The starting design is a 63-residue minibinder that lays its first and third helices against a largely helical, hydrophobic face of its target, a DUF83 domain-containing protein from Gammaproteobacteria.

Target: MVDSFLNDEENIYPIEFKLGGNKPMKGQILQLTAYGLLLQEKYNLPCQIGFILYEKKEKTHQINFDKNRIQQVVIIRDKILSDLDNFLYAR

Starting design: MSSEDALELFLIAIPILGGVMNELEERGDSSSSTRRRIVEEKLREAGVPEEAASIIRRALDIL

On helix 1, binder F10 sits among target L38, V73, R77 and I80, and binder I14 meets target Q31, A34, Y35 and L38. Farther along, binder N22 and E25 hydrogen-bond to the target backbone at K26 to Q28. On helix 3, binder I55, A59 and I62 cover the target helix from I75 to L84, while binder R58 forms a salt bridge with target D83.

All structures and effects on binding here are computed predictions, not measurements. Each trial edits the working design, the best so far.

## Trial 1: S30E

There is reason to expect that S30E makes binding neither stronger nor weaker. Binder position 30 lies in a loop, where neither serine nor glutamate keeps steady contact with the target, so the added charge has no evident partner. The starting design remains the working design.

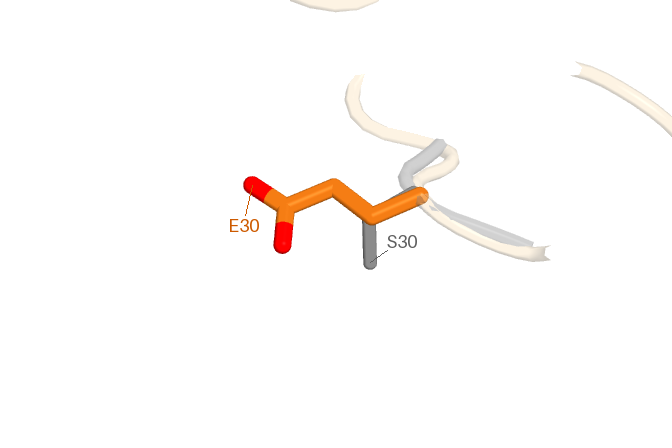
S30E, with no target residue close enough to draw; close-ups show old side chains in gray, new ones in orange and target residues in blue. Only one of the repeated predictions is pictured each time, with dashes for its possible hydrogen bonds; the description keeps to bonds found in a majority of the models.

## Trial 2: L7F/I14L/M21R/E25R

The predicted call on L7F/I14L/M21R/E25R is far worse binding. The variant has no reliable placement, so only the old contacts can guide us. Binder L7 and I14 rested on target L38, while M21 and E25 lay along target M25 to G27. Two arginines near target K26 could cause repulsion, but this trial cannot separate the edits. All are dropped.

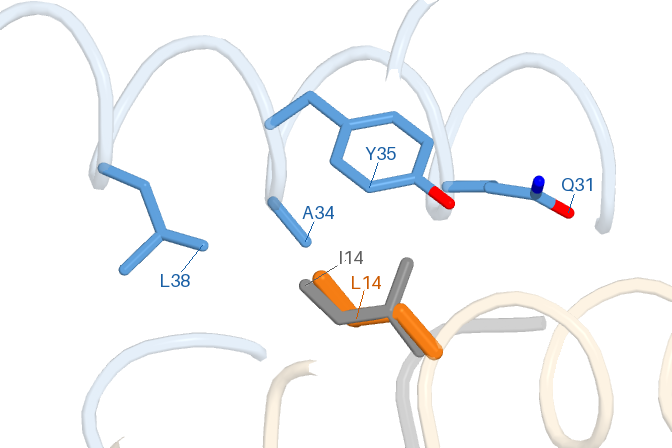
I14L beside target Q31, A34, Y35 and L38, with the variant laid onto the earlier design's pose.

## Trial 3: I62L

Swapped into the working design, I62L does not appreciably alter predicted binding. Isoleucine touches target I75 and I76, whereas leucine touches I75 and K79, and binder L60 also loses target I76. One aliphatic side chain seems to serve about as well as the other. I62 stays.

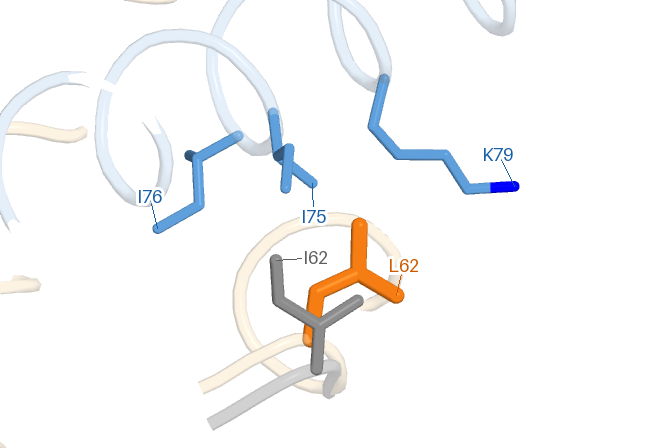
I62L with target I75, I76 and K79.

## Trial 4: F10L/E25A/E51T/I62F

Introduced into this binder, F10L/E25A/E51T/I62F is a large setback for predicted binding, and no dependable complex emerges. Leucine may underfill the site of binder F10, and alanine lacks the side chain to hydrogen-bond with the backbone of target K26. The other edits disturb binder contacts with target F87 (from E51) and I75 and I76 (from I62). Any could contribute, and none is kept.

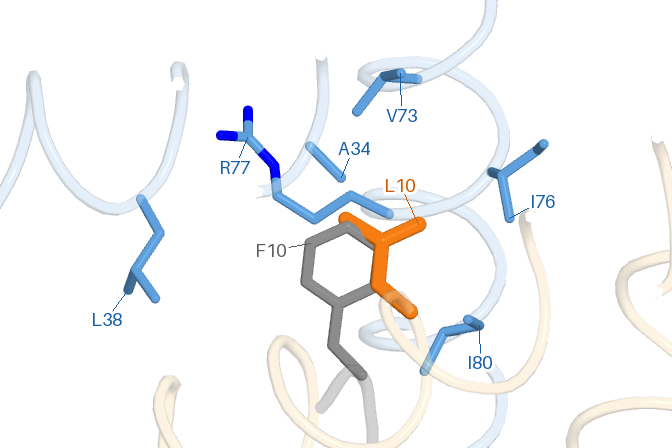
F10L with target A34, L38, V73, I76, R77 and I80.

## Trial 5: D5E/S30E/L43I/L63D

In the D5E/S30E/L43I/L63D variant, the modelled bond with the target is about as strong as in the working design. Binder position 5 only grazes target L84 either way, positions 30 and 43 stay off the interface, and D63 gives up leucine's faint contact with target Q72 and I76. Helix 1 trades some contacts for others. The edits are peripheral, which may explain the tie, and are set aside.

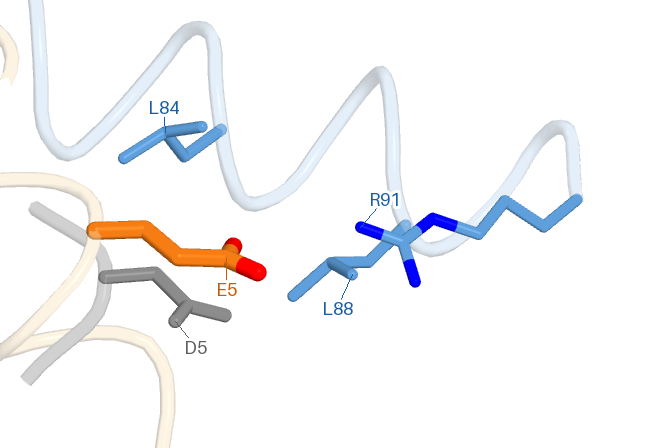
D5E with target L84, L88 and R91.

## Trial 6: D5A/L9E/M21Y/N22F

There is reason to expect that D5A/L9E/M21Y/N22F makes binding much weaker. The variant cannot be placed with confidence. L9E puts a charge where leucine lay against hydrophobic target I80 and L84. M21Y and N22F bring large rings close to target G27, and phenylalanine cannot make asparagine's hydrogen bonds. These are plausible causes, none isolated, and the set is discarded.

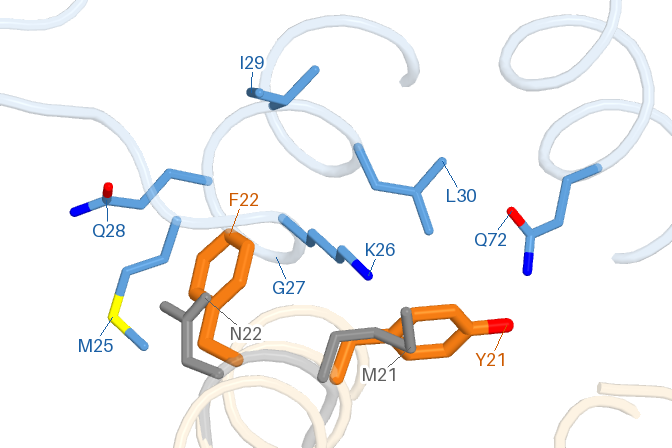
N22F and M21Y near target M25 to L30 and Q72, with the variant laid onto the earlier design's pose.

## Trial 7: E25R

For E25R alone, the computed call is far worse binding, with no trustworthy pose. Binder E25 lay against target M25 and K26 and hydrogen-bonded to the K26 backbone. A carboxylate can accept a bond from a backbone NH, whereas arginine's side chain is a donor and brings positive charge near the lysine. That mismatch is a likely explanation, and this edit could suffice to explain trial 2. E25 stays.

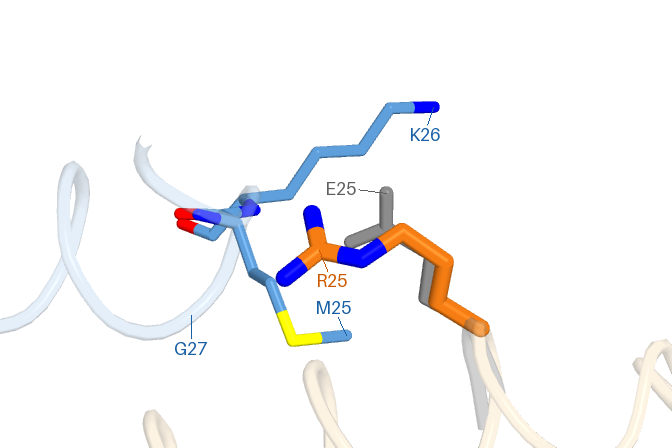
E25R near target M25, K26 and G27, with the variant laid onto the earlier design's pose.

## Trial 8: L17I/E51D/R58Q/L60I

Applied to the working design, L17I/E51D/R58Q/L60I leaves predicted binding about where it was. Both new isoleucines lose target I76, though binder I17 keeps target L30. Binder D51 still meets target F87. Glutamine at 58 gives up the salt bridge to target D83 but also removes a positive charge beside target K79, so the effects may offset. Nothing is carried forward.

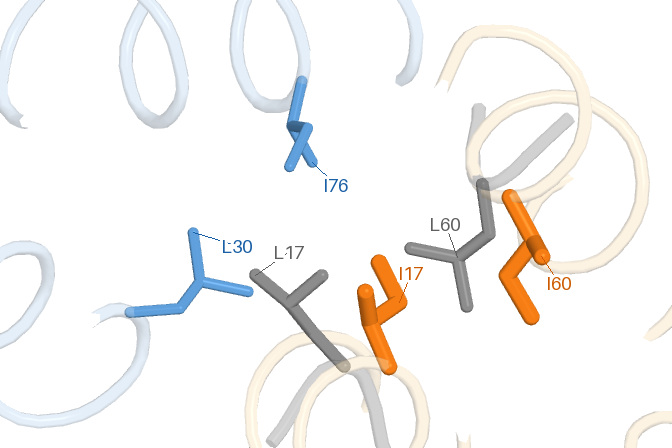
L17I and L60I with target L30 and I76.

## Trial 9: M1S

At the binder's N-terminus, M1S is a predicted improvement for binding. Neither methionine nor serine holds a steady contact with the target, so the contacts do not explain the gain. The M1S variant becomes the working design.

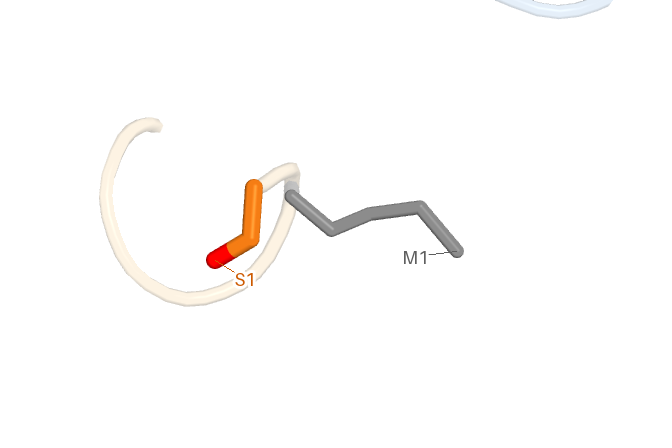
M1S, with no target residue close enough to draw.

## Trial 10: G18A

In the G18A variant, the bond with the target is expected to be about as strong as in the working design. The added methyl turns a glancing approach to target G27 and Q31 into real packing, and alanine generally suits helices. However, binder L7, L9 and F10 lose contacts with target L38, L84 and I80, respectively, perhaps cancelling the gains. The edit is not adopted here.

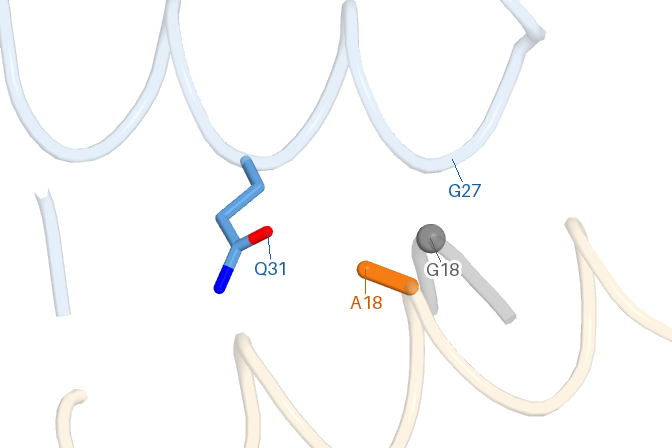
G18A with target G27 and Q31.

## Trial 11: D5E/A6G/G18A/A52Y

There is reason to expect that D5E/A6G/G18A/A52Y makes binding stronger. The longer binder E5 now rests on target L84, while G6 relaxes alanine's contact with target L81. Binder A18 fits against target G27 and Q31, and Y52 brushes target L84, which alanine did not steadily reach. Elsewhere, binder M21, I62 and L63 gain target K26, K79 and Q72, respectively, while L7 and F10 lose some packing.

The helices may be settling slightly differently. G18A alone was neutral, as was an earlier set containing D5E, and no single edit can be credited. All four join M1S in the working design.

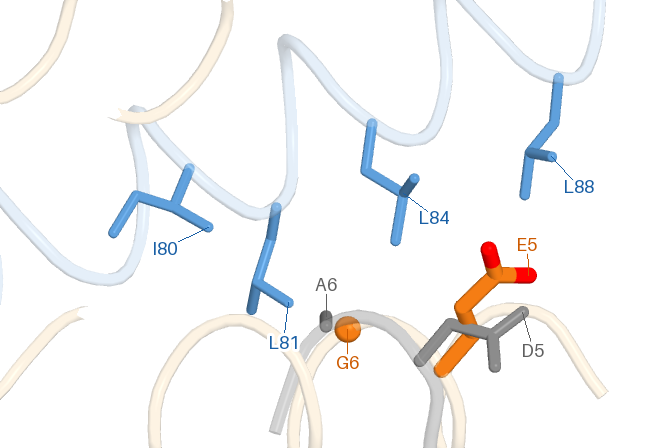
A6G and D5E with target I80, L81, L84 and L88.

## Trial 12: I14L

The predicted call on I14L is no real difference. Leucine keeps target Q31, A34 and Y35 and adds L30, while binder F10 swaps target L38 for A34. The site appears to accept either isomer, making I14L an unlikely culprit in trial 2. I14 is retained.

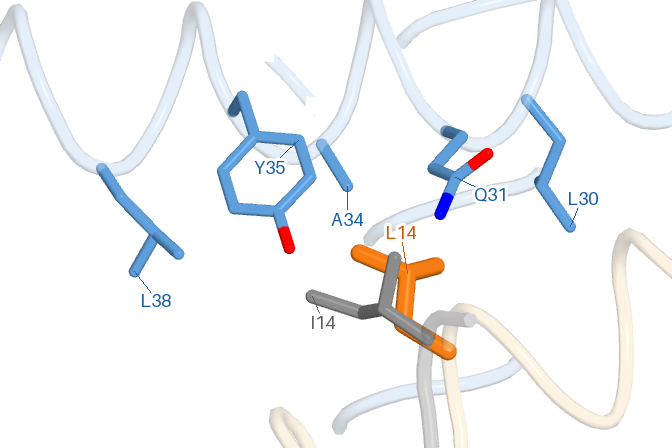
I14L with target L30, Q31, A34, Y35 and L38.

## Trial 13: R58A

Placed in the working design, R58A does not noticeably change computed binding. Alanine scarcely reaches target K79 or D83, losing both the repulsion and the salt bridge. As in trial 8, that bridge looks dispensable, perhaps because the neighbouring lysine offsets its value. The working design keeps R58.

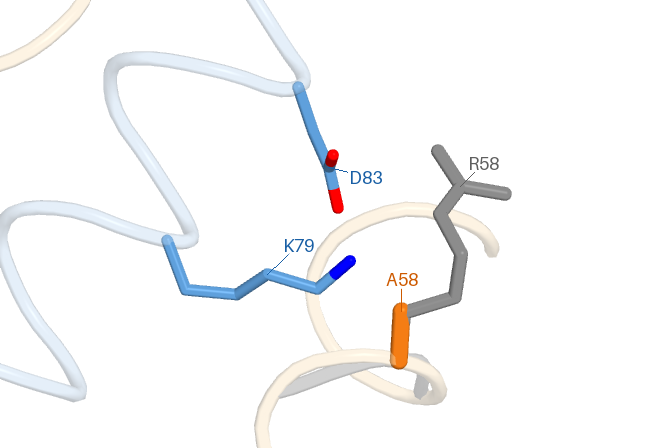
R58A with target K79 and D83.

## Trial 14: L7M/F10W/I14L/N22T

Introduced together, L7M/F10W/I14L/N22T is a neutral change for predicted binding. Binder M7 firms up contact with target L38, the larger W10 adds target V73 and I80, and L14 keeps isoleucine's partners. Binder T22 retains target M25 but loses the backbone hydrogen bonds to G27 and Q28. Extra packing may compensate, so the tie does not show that those bonds are worthless. The set is not kept.

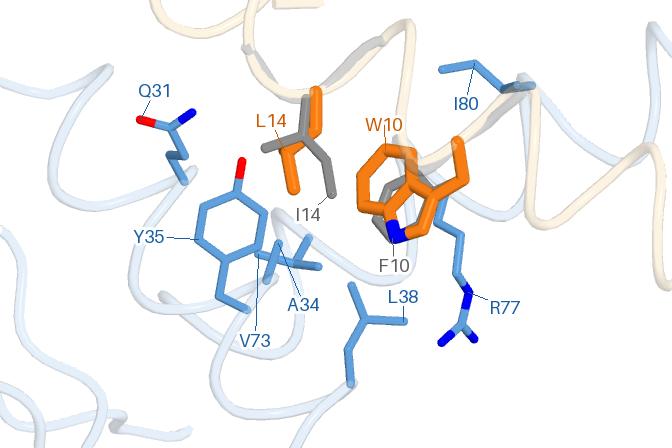
F10W and I14L with target Q31, A34, Y35, L38, V73, R77 and I80.

## Trial 15: R58K

In the R58K variant, the modelled bond with the target roughly matches that of the working design. Lysine preserves the charge but only skims target K79 and D83, forming no salt bridge. With alanine and glutamine also tolerated, this position seems to ask little of its side chain. R58 remains.

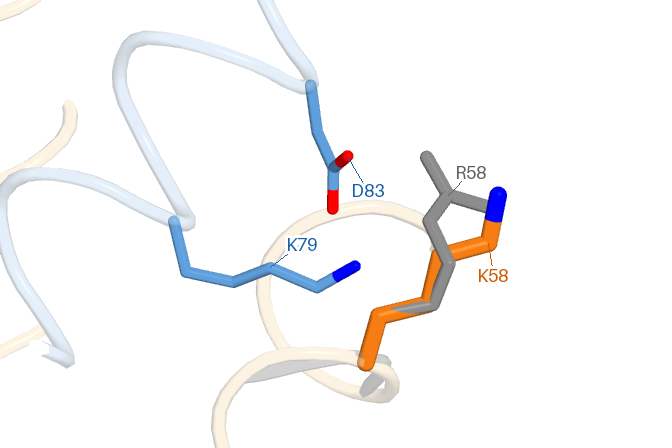
R58K with target K79 and D83.

## Trial 16: A13Y/P15D/A18V/I62M

There is reason to expect that A13Y/P15D/A18V/I62M makes binding much weaker. Binder Y13 gains packing against target I76 and I80, D15 lightly touches target M1, Q31 and Y35, and V18 and M62 keep their predecessors' partners. Meanwhile, binder N22 loses its packing and hydrogen bond with target G27, and binder L11 loses target L38. Extra bulk at 13 or 18 may displace helix 1, though the contacts do not clearly account for so large a drop. The edits are dropped.

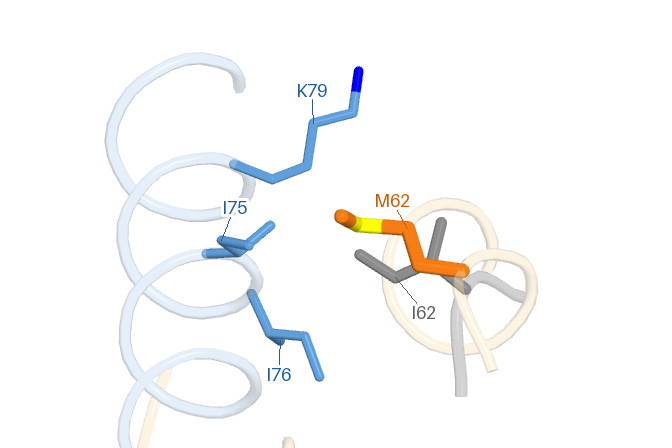
I62M with target I75, I76 and K79.

## What this target wants

The best design overall comes from trial 11 and carries M1S/D5E/A6G/G18A/A52Y. Its interface is confidently modelled, and it is predicted to bind better than the start.

Final design: SSSEEGLELFLIAIPILAGVMNELEERGDSSSSTRRRIVEEKLREAGVPEEYASIIRRALDIL

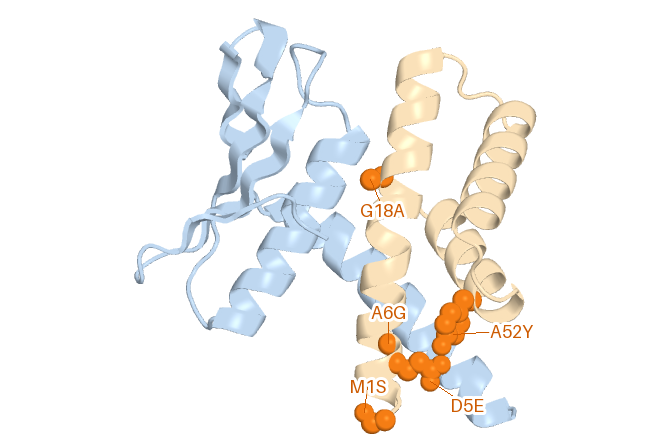
The whole final complex, with the target pale blue, the binder pale orange and side chains that differ from the start as orange spheres.

The predictions favor a hydrophobic face across both binder helices. On helix 1, L9 covers target I80 and L84, an aromatic at 10 and L11 meet target L38, and isoleucine or leucine at 14 meets target Q31, A34 and Y35. On helix 3, I55 and A59 sit on target I80, with isoleucine or leucine at 62 against target I75.

Near target K26 to Q28, they favor glycine or alanine at binder 18 and the backbone hydrogen bonds of E25 and, less certainly, N22. Binder positions 30 and 58 are permissive. Serine at 1 is favored for no visible reason, and E5, G6, A18 and Y52 only as a group.

The clearest thing to avoid is arginine at binder 25. Charge at 9, a smaller residue at 10 and extra bulk at 13, 18, 21 or 22 are also suspect, though each appears only alongside other edits.